Editing a helical minibinder against a HicB family antitoxin

The target was a type II toxin-antitoxin system HicB family antitoxin from an unclassified Limosilactobacillus, possibly a single domain of the protein, with the sequence: MTKVKYAALLEHKDGEYQLTFPDVLDASARGETKDDALENAKLALAITLNDMITHYESLPQARSLADLQRRYGGKEIINVEVDLDAY

The starting binder, 91 residues long, had the sequence: MEEEAEAALREASEAIRAIAARSRRGEITYEEAKRAIRRELIALGERLRAIFRRKYQGDSAESAARIRSEIHLYLVLAQVFARSQLRELRR

In silico complex, binder last:
């Protein structure tokens, strides 16, 4: 059981929710609802991080919420937790 | 029917093979191929989730766990295939 937590930036445009992870390159997701986008984001995070583990790469360091709020303060920031073993 | 999930897996596998072929031809680097394949796996996961959400339409914890299990089944197959393609690029 391997739970990890990374902050995501939540945006809404054209009736679609988008989540991106400033600390996890390539992990992103979309959904028609917030909940849909969040579940897709957990999946994207799990796929990305498990792939990094498979290639013996260190997992990225999660920056503090304060640092991210300072840099991306115009966007909603949410913490996303996922169990890597669930995927 | 699970035919949609199997089609999604086949299509993702074909895309992954095409990415690996581009790397073998020198059109993209190994690192670029690895990242492109990762994006294909993410797209497959989203497609699988959409398929299985239609099949298991409850929003209970049991439905969510069932959806994750179904995704896991197909995603593992795609990940194994992706790993084999990337190993072929390593010489």

The site combined the target's acidic D26, D36, E39, D51 and E57, its nonpolar L43, A44 and I47, and side chains such as N40, H55 and Y87. The binder approached it with its second helix, including positions 30 to 53, and its third, including positions 68 to 83. Every structure and outcome described here was computed, not measured. Each design was made from the best one so far, called the parent, and compared with it.

The first design changed K to H at position 34 and I to M at position 42, and its complex was predicted to be much less stable than the starting one. The binder's K34 had rested against target H55 and formed a salt bridge with E57. Histidine kept the H55 contact and hydrogen-bonded to D51, but lost the bridge. Methionine touched target A44 and I47 as isoleucine had, while binder L75 lost contact with I47. The longer methionine may have crowded this nonpolar patch, although the two effects could not be separated. Neither edit was kept.

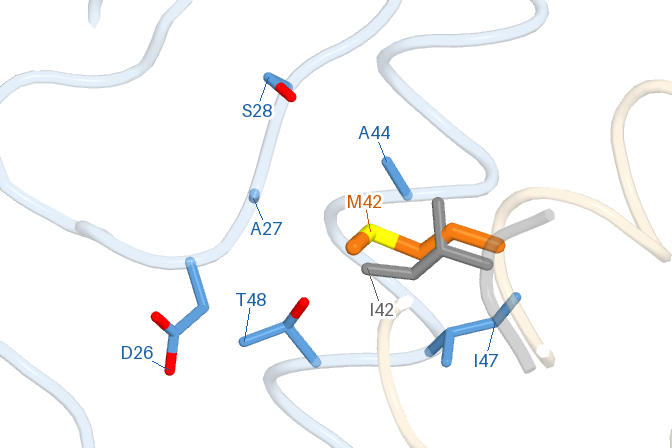
I to M at position 42 near target A44, I47 and T48, with the old side chain gray, the new one orange and target residues blue. Only one of the repeated predictions is pictured each time, with dashes for its possible hydrogen bonds; the text counts only contacts that most of the models share.

Changing H to L at position 72 together with Q to R at position 79 improved predicted binding. Like the histidine before it, the binder's L72 lay against target Y87, and a fully nonpolar side chain may suit that aromatic ring better. Q79 had made no consistent contact, whereas R79 brushed target N50 and Y87. This comparison could not divide the credit, and both edits entered the new parent.

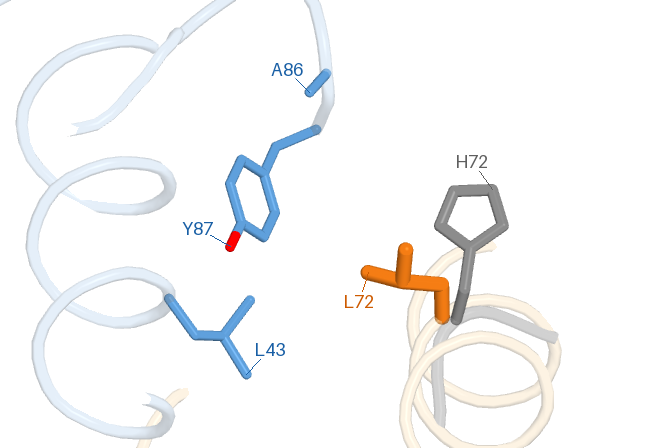
H to L at position 72 near target L43, A86 and Y87, with the old binder superimposed on the new pose.

The design with Y to A at position 30 and R to H at position 53 performed far worse than the parent in the prediction. The binder's Y30 had hydrogen-bonded to target H55, which alanine could not do. R53 had formed a salt bridge with target D36, which the shorter, mostly neutral histidine only grazed. Polar contacts thus vanished at both ends of the interface, and the edits were dropped.

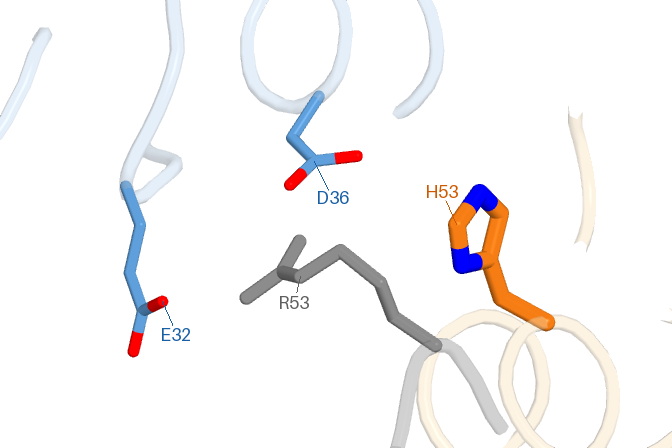
R to H at position 53, shown with target E32 and D36.

When R to L at position 38 was combined with R to M at position 79, modelled recognition of the target deteriorated. The binder's R38 had lain along target I47, T48 and D51 and made a salt bridge with D51. Leucine kept only an uncharged contact with D51, and M79 just reached I47. Binder K34 left H55 to pair with D51, and binder R90 met H55 instead. Removing a positive charge beside an aspartate was a plausible cause of the decline, though it was not tested alone. The parent stayed.

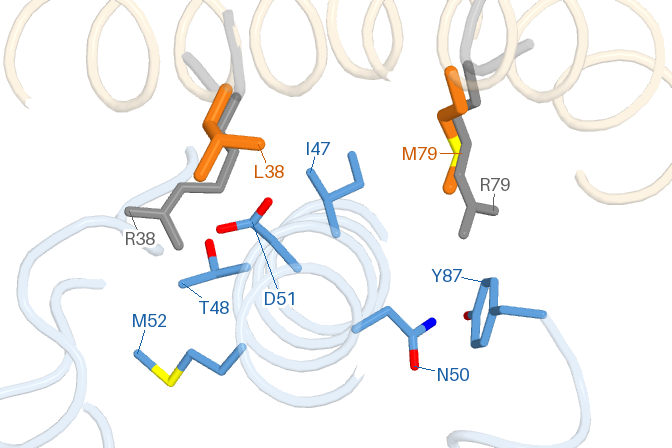
R to L at position 38 and R to M at position 79, with target I47, T48, N50, D51, M52 and Y87.

With R to F at position 49 and R to D at position 53, the binder was predicted to underperform the parent by a wide margin. Phenylalanine preserved the contacts of R49 with target D36 and E39 but not its hydrogen bond to N40. At position 53, a salt bridge with target D36 became a close approach of two negative charges, which should repel. Binder A64 and R68 gained contacts with E39, apparently too little to compensate. Both edits were discarded.

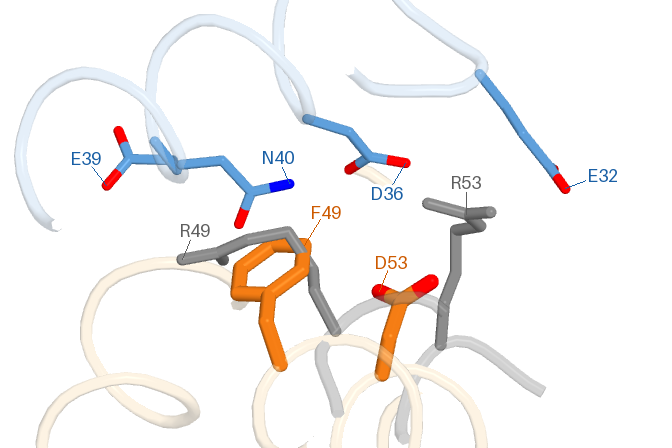
R to F at position 49 and R to D at position 53, with target E32, D36, E39 and N40.

Reverting R to Q at position 79 left the computed complex about as stable as before. The light contacts of the binder's R79 with target N50 and Y87 disappeared, while binder R35 and R39 gained contacts with D26. Since this design differed from the start only by L72, it suggested that the leucine accounted for most of the earlier gain. The parent retained R79.

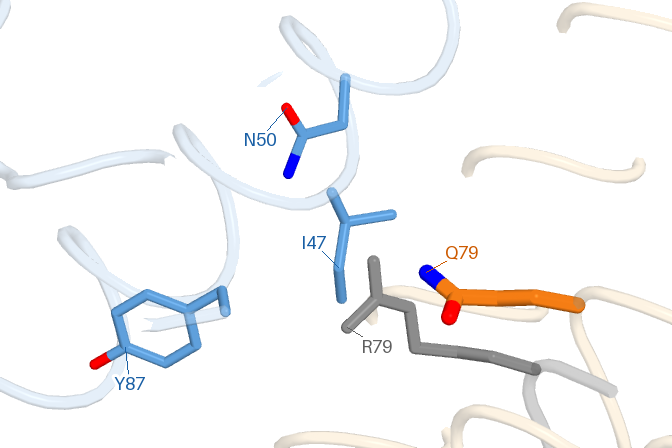
R to Q at position 79, shown with target I47, N50 and Y87.

The pairing of R to F at position 35 with R to L at position 79 weakened predicted binding. The binder's R35 had formed a salt bridge with target D26, and phenylalanine could only lean against that carboxylate. L79 grazed target I47, and binder R38 lost its packing against D51. Because R79 had been dispensable, the lost bridge was the likelier cause, but leucine at 79 could have carried its own cost. Neither edit went forward.

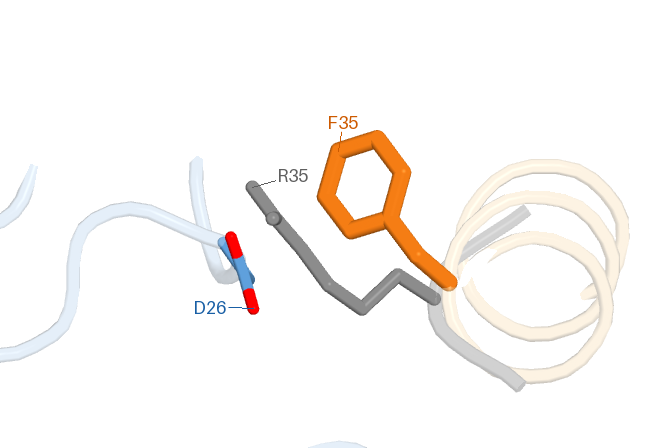
R to F at position 35, shown with target D26.

The variant with R to Y at position 49 was predicted to perform on par with the parent. Arginine had touched target D36 and E39 and hydrogen-bonded to N40. Tyrosine lay against the same residues and hydrogen-bonded to D36 instead. Elsewhere, binder R39 gained a salt bridge with D26 and R38 lost packing against D51. A long side chain with a polar tip seemed sufficient here, even without a charge. The parent kept arginine.

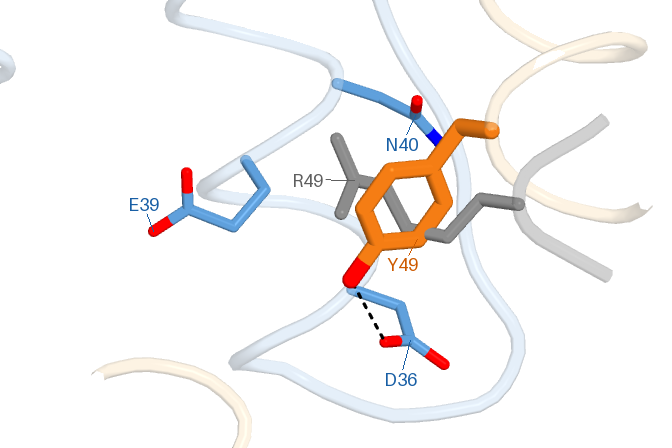
R to Y at position 49, shown with target D36, E39 and N40.

Once I to G at position 42 and R to F at position 49 were made, predicted recognition deteriorated sharply. The binder could no longer be placed reliably on the target, so no new contacts could be read. In the parent, I42 had covered target A44 and R49 had hydrogen-bonded to N40. Glycine offers no side chain for packing and tends to destabilize helices, while phenylalanine has no polar tip. The pair was rejected.

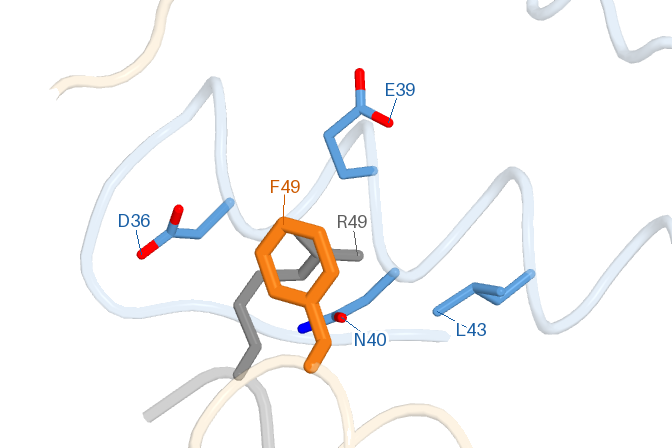
R to F at position 49, shown with target D36, E39, N40 and L43.

Carrying G to N at position 45 and R to L at position 79, the binder appeared in the model to fall far short of the parent. The new contacts looked reasonable: N45 hydrogen-bonded to target N40 and met L43, both of which glycine had only skimmed, and L79 settled against I47. However, binder R35 lost its bridge to D26, R38 its packing against D51, and L72 its contact with Y87. Added bulk at 45 may have pushed the binder out of position, though neither edit was isolated. Both were dropped.

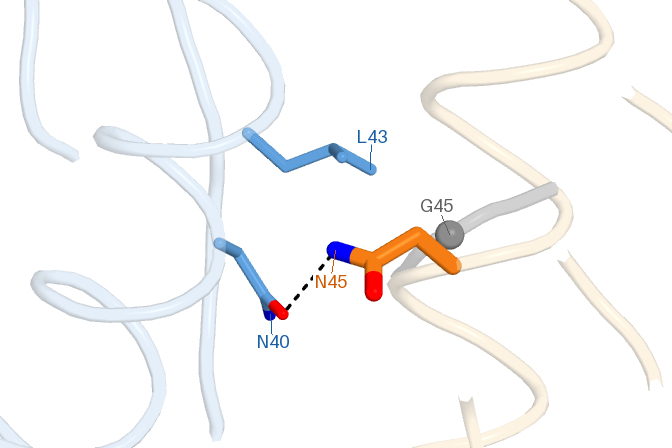
G to N at position 45, shown with target N40 and L43.

With R to P at position 49, the complex was expected to be much less stable. No trustworthy binding arrangement emerged. Proline could not reproduce the reach of arginine toward target D36, E39 and N40, and its lack of a backbone amide hydrogen probably disrupted the binder's second helix as well. The parent was unchanged.

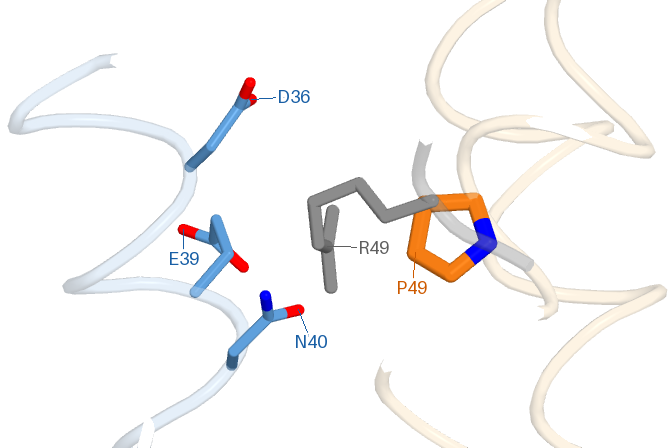
R to P at position 49, shown with target D36, E39 and N40.

On its own, R to F at position 49 weakened computed binding. The ring still met target D36 and E39, but the hydrogen bond to N40 was gone. Binder R39 and R38 shifted their contacts as they had with tyrosine, and A64 reached target E39. Tyrosine differs from phenylalanine only by a hydroxyl, so hydrogen bonding seemed to be what this position required. The decline was smaller than in either double design containing F49, implying that D53 and G42 had each added a penalty. The edit was not kept.

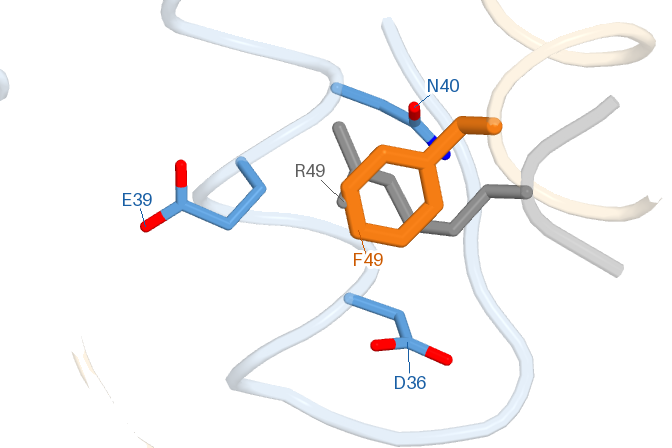
R to F at position 49 as a single edit, with target D36, E39 and N40.

The design with Y to Q at position 30 performed worse than the parent in the prediction. The hydrogen bond from the binder's Y30 to target H55 was lost, and glutamine found no lasting partner. Binder R39 again bridged to D26 while R38 lost packing against D51. Polarity alone apparently could not replace the reach and rigidity of tyrosine, which was retained.

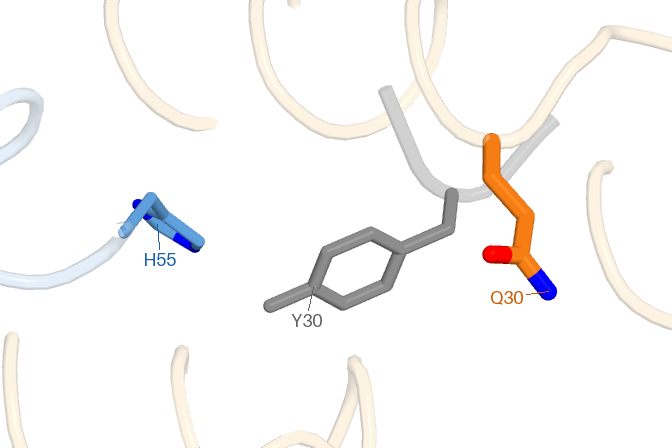
Y to Q at position 30, shown with target H55.

After V to N at position 76, modelled recognition of the target improved. Neither side chain made a consistent contact with the target, so direct contacts did not explain the gain. Elsewhere, binder R39 gained a salt bridge with D26, R49 reached L43 and R68 reached A86. The edit may have subtly changed how the third helix sat. This design became the parent.

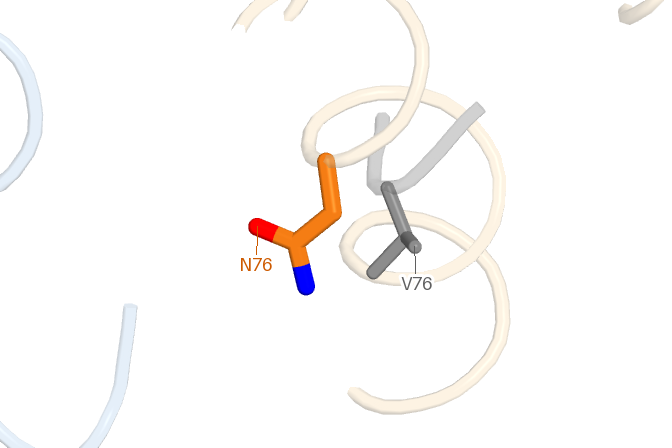
V to N at position 76, with no target residue near enough to be drawn.

With Y to L at position 30, the binder was predicted to underperform its new parent. Y30 now only brushed target H55, and leucine had no regular contact at all. Binder R38 lost packing against D26, R49 lost L43, and R79 lost a hydrogen bond it had made in this parent to the backbone of target Y87. Tyrosine may therefore have helped position the binder, beyond any bond to H55. It stayed in place.

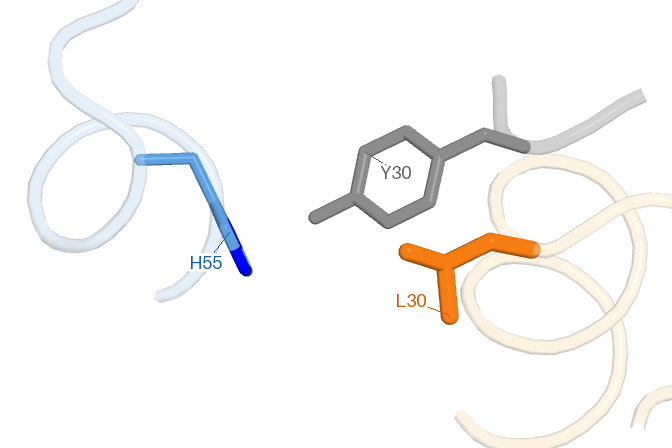
Y to L at position 30, shown with target H55.

Changing L to S at position 41 gave a complex predicted to be less stable. The binder's L41 had lightly touched target I47 and D51, and serine grazed only I47. Binder R35 gained packing against D26, but the R49 contact with L43 and the R79 bond to Y87 were again lost. A small polar residue probably gave less support to the nonpolar middle of the interface. The edit was discarded.

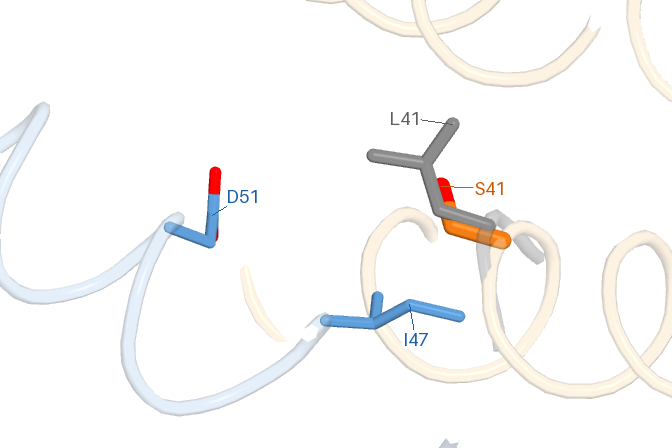
L to S at position 41, shown with target I47 and D51.

The edit of I to V at position 42 improved predicted binding. Valine covered target A44 and I47 just as isoleucine had, while binder R35 and R39 gained packing against D26 and R38 reached M52. Being one methyl group smaller, valine may have let the helix settle closer. That reading fitted the poor designs containing the longer methionine or the bare glycine, although both carried other edits. V42 was carried into the new parent.

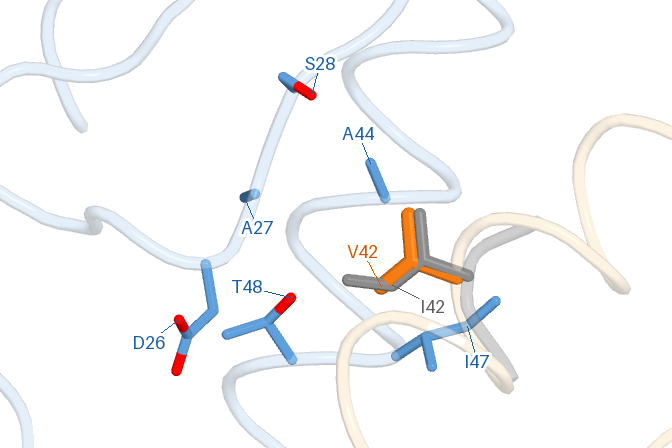
I to V at position 42, with target D26, A27, S28, A44, I47 and T48.

The variant with K to L at position 34 performed about as well as the parent in the prediction. Leucine preserved the contact with target H55 and gave up the salt bridge with E57. That bridge therefore seemed dispensable, which made its loss an unlikely sole explanation for the first design's result. The parent kept lysine.

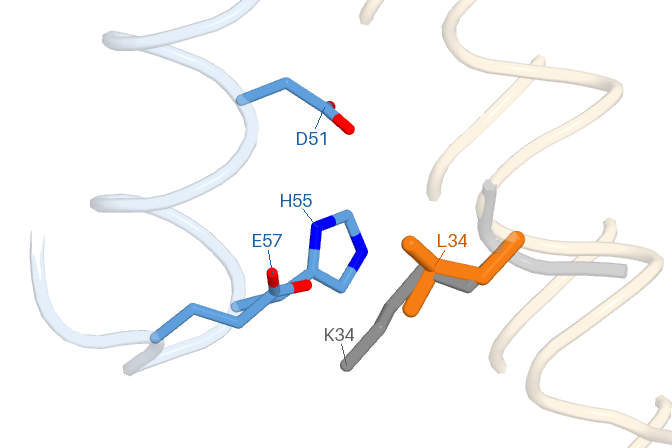
K to L at position 34, shown with target D51, H55 and E57.

The best design overall combined I to V at position 42, H to L at position 72, V to N at position 76 and Q to R at position 79. It was predicted to bind far better than the start, with a confidently modelled interface, and its sequence was: MEEEAEAALREASEAIRAIAARSRRGEITYEEAKRAIRRELVALGERLRAIFRRKYQGDSAESAARIRSEILLYLNLARVFARSQLRELRR

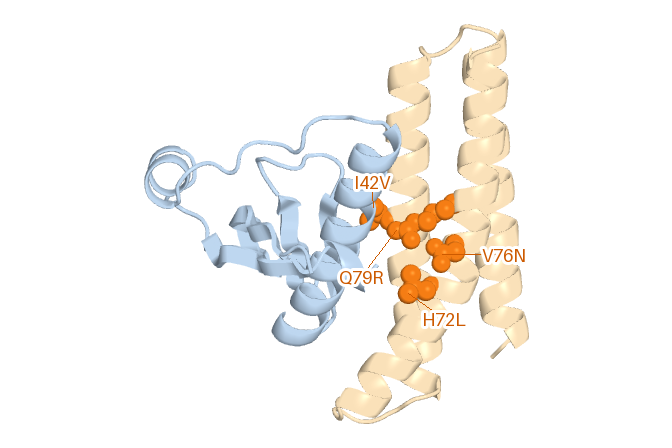
The final complex, with the target pale blue, the binder pale orange and the side chains that differ from the start as orange spheres.

For this target, the predictions favored a compact nonpolar center flanked by arginines. In the center, binder V42 covered target A44 and I47, L75 met I47, and I71 and L72 lay against Y87. Around it, binder R35, R38 and R39 paired with target D26, R38 also with D51 and E57, and R49 and R53 with D36. Position 49 did best with a long hydrogen-bonding side chain, either arginine or tyrosine. Tyrosine was preferred at 30, leucine over serine at 41 and asparagine over valine at 76, despite little direct contact, while 34 tolerated leucine and 79 glutamine.

The predictions argued against negative charge at 53, phenylalanine or proline at 49, and glycine at 42. Less certainly, because these edits came in pairs, they also disfavored nonpolar replacements for R35 and R38, histidine at 53, methionine at 42 and added bulk at 45.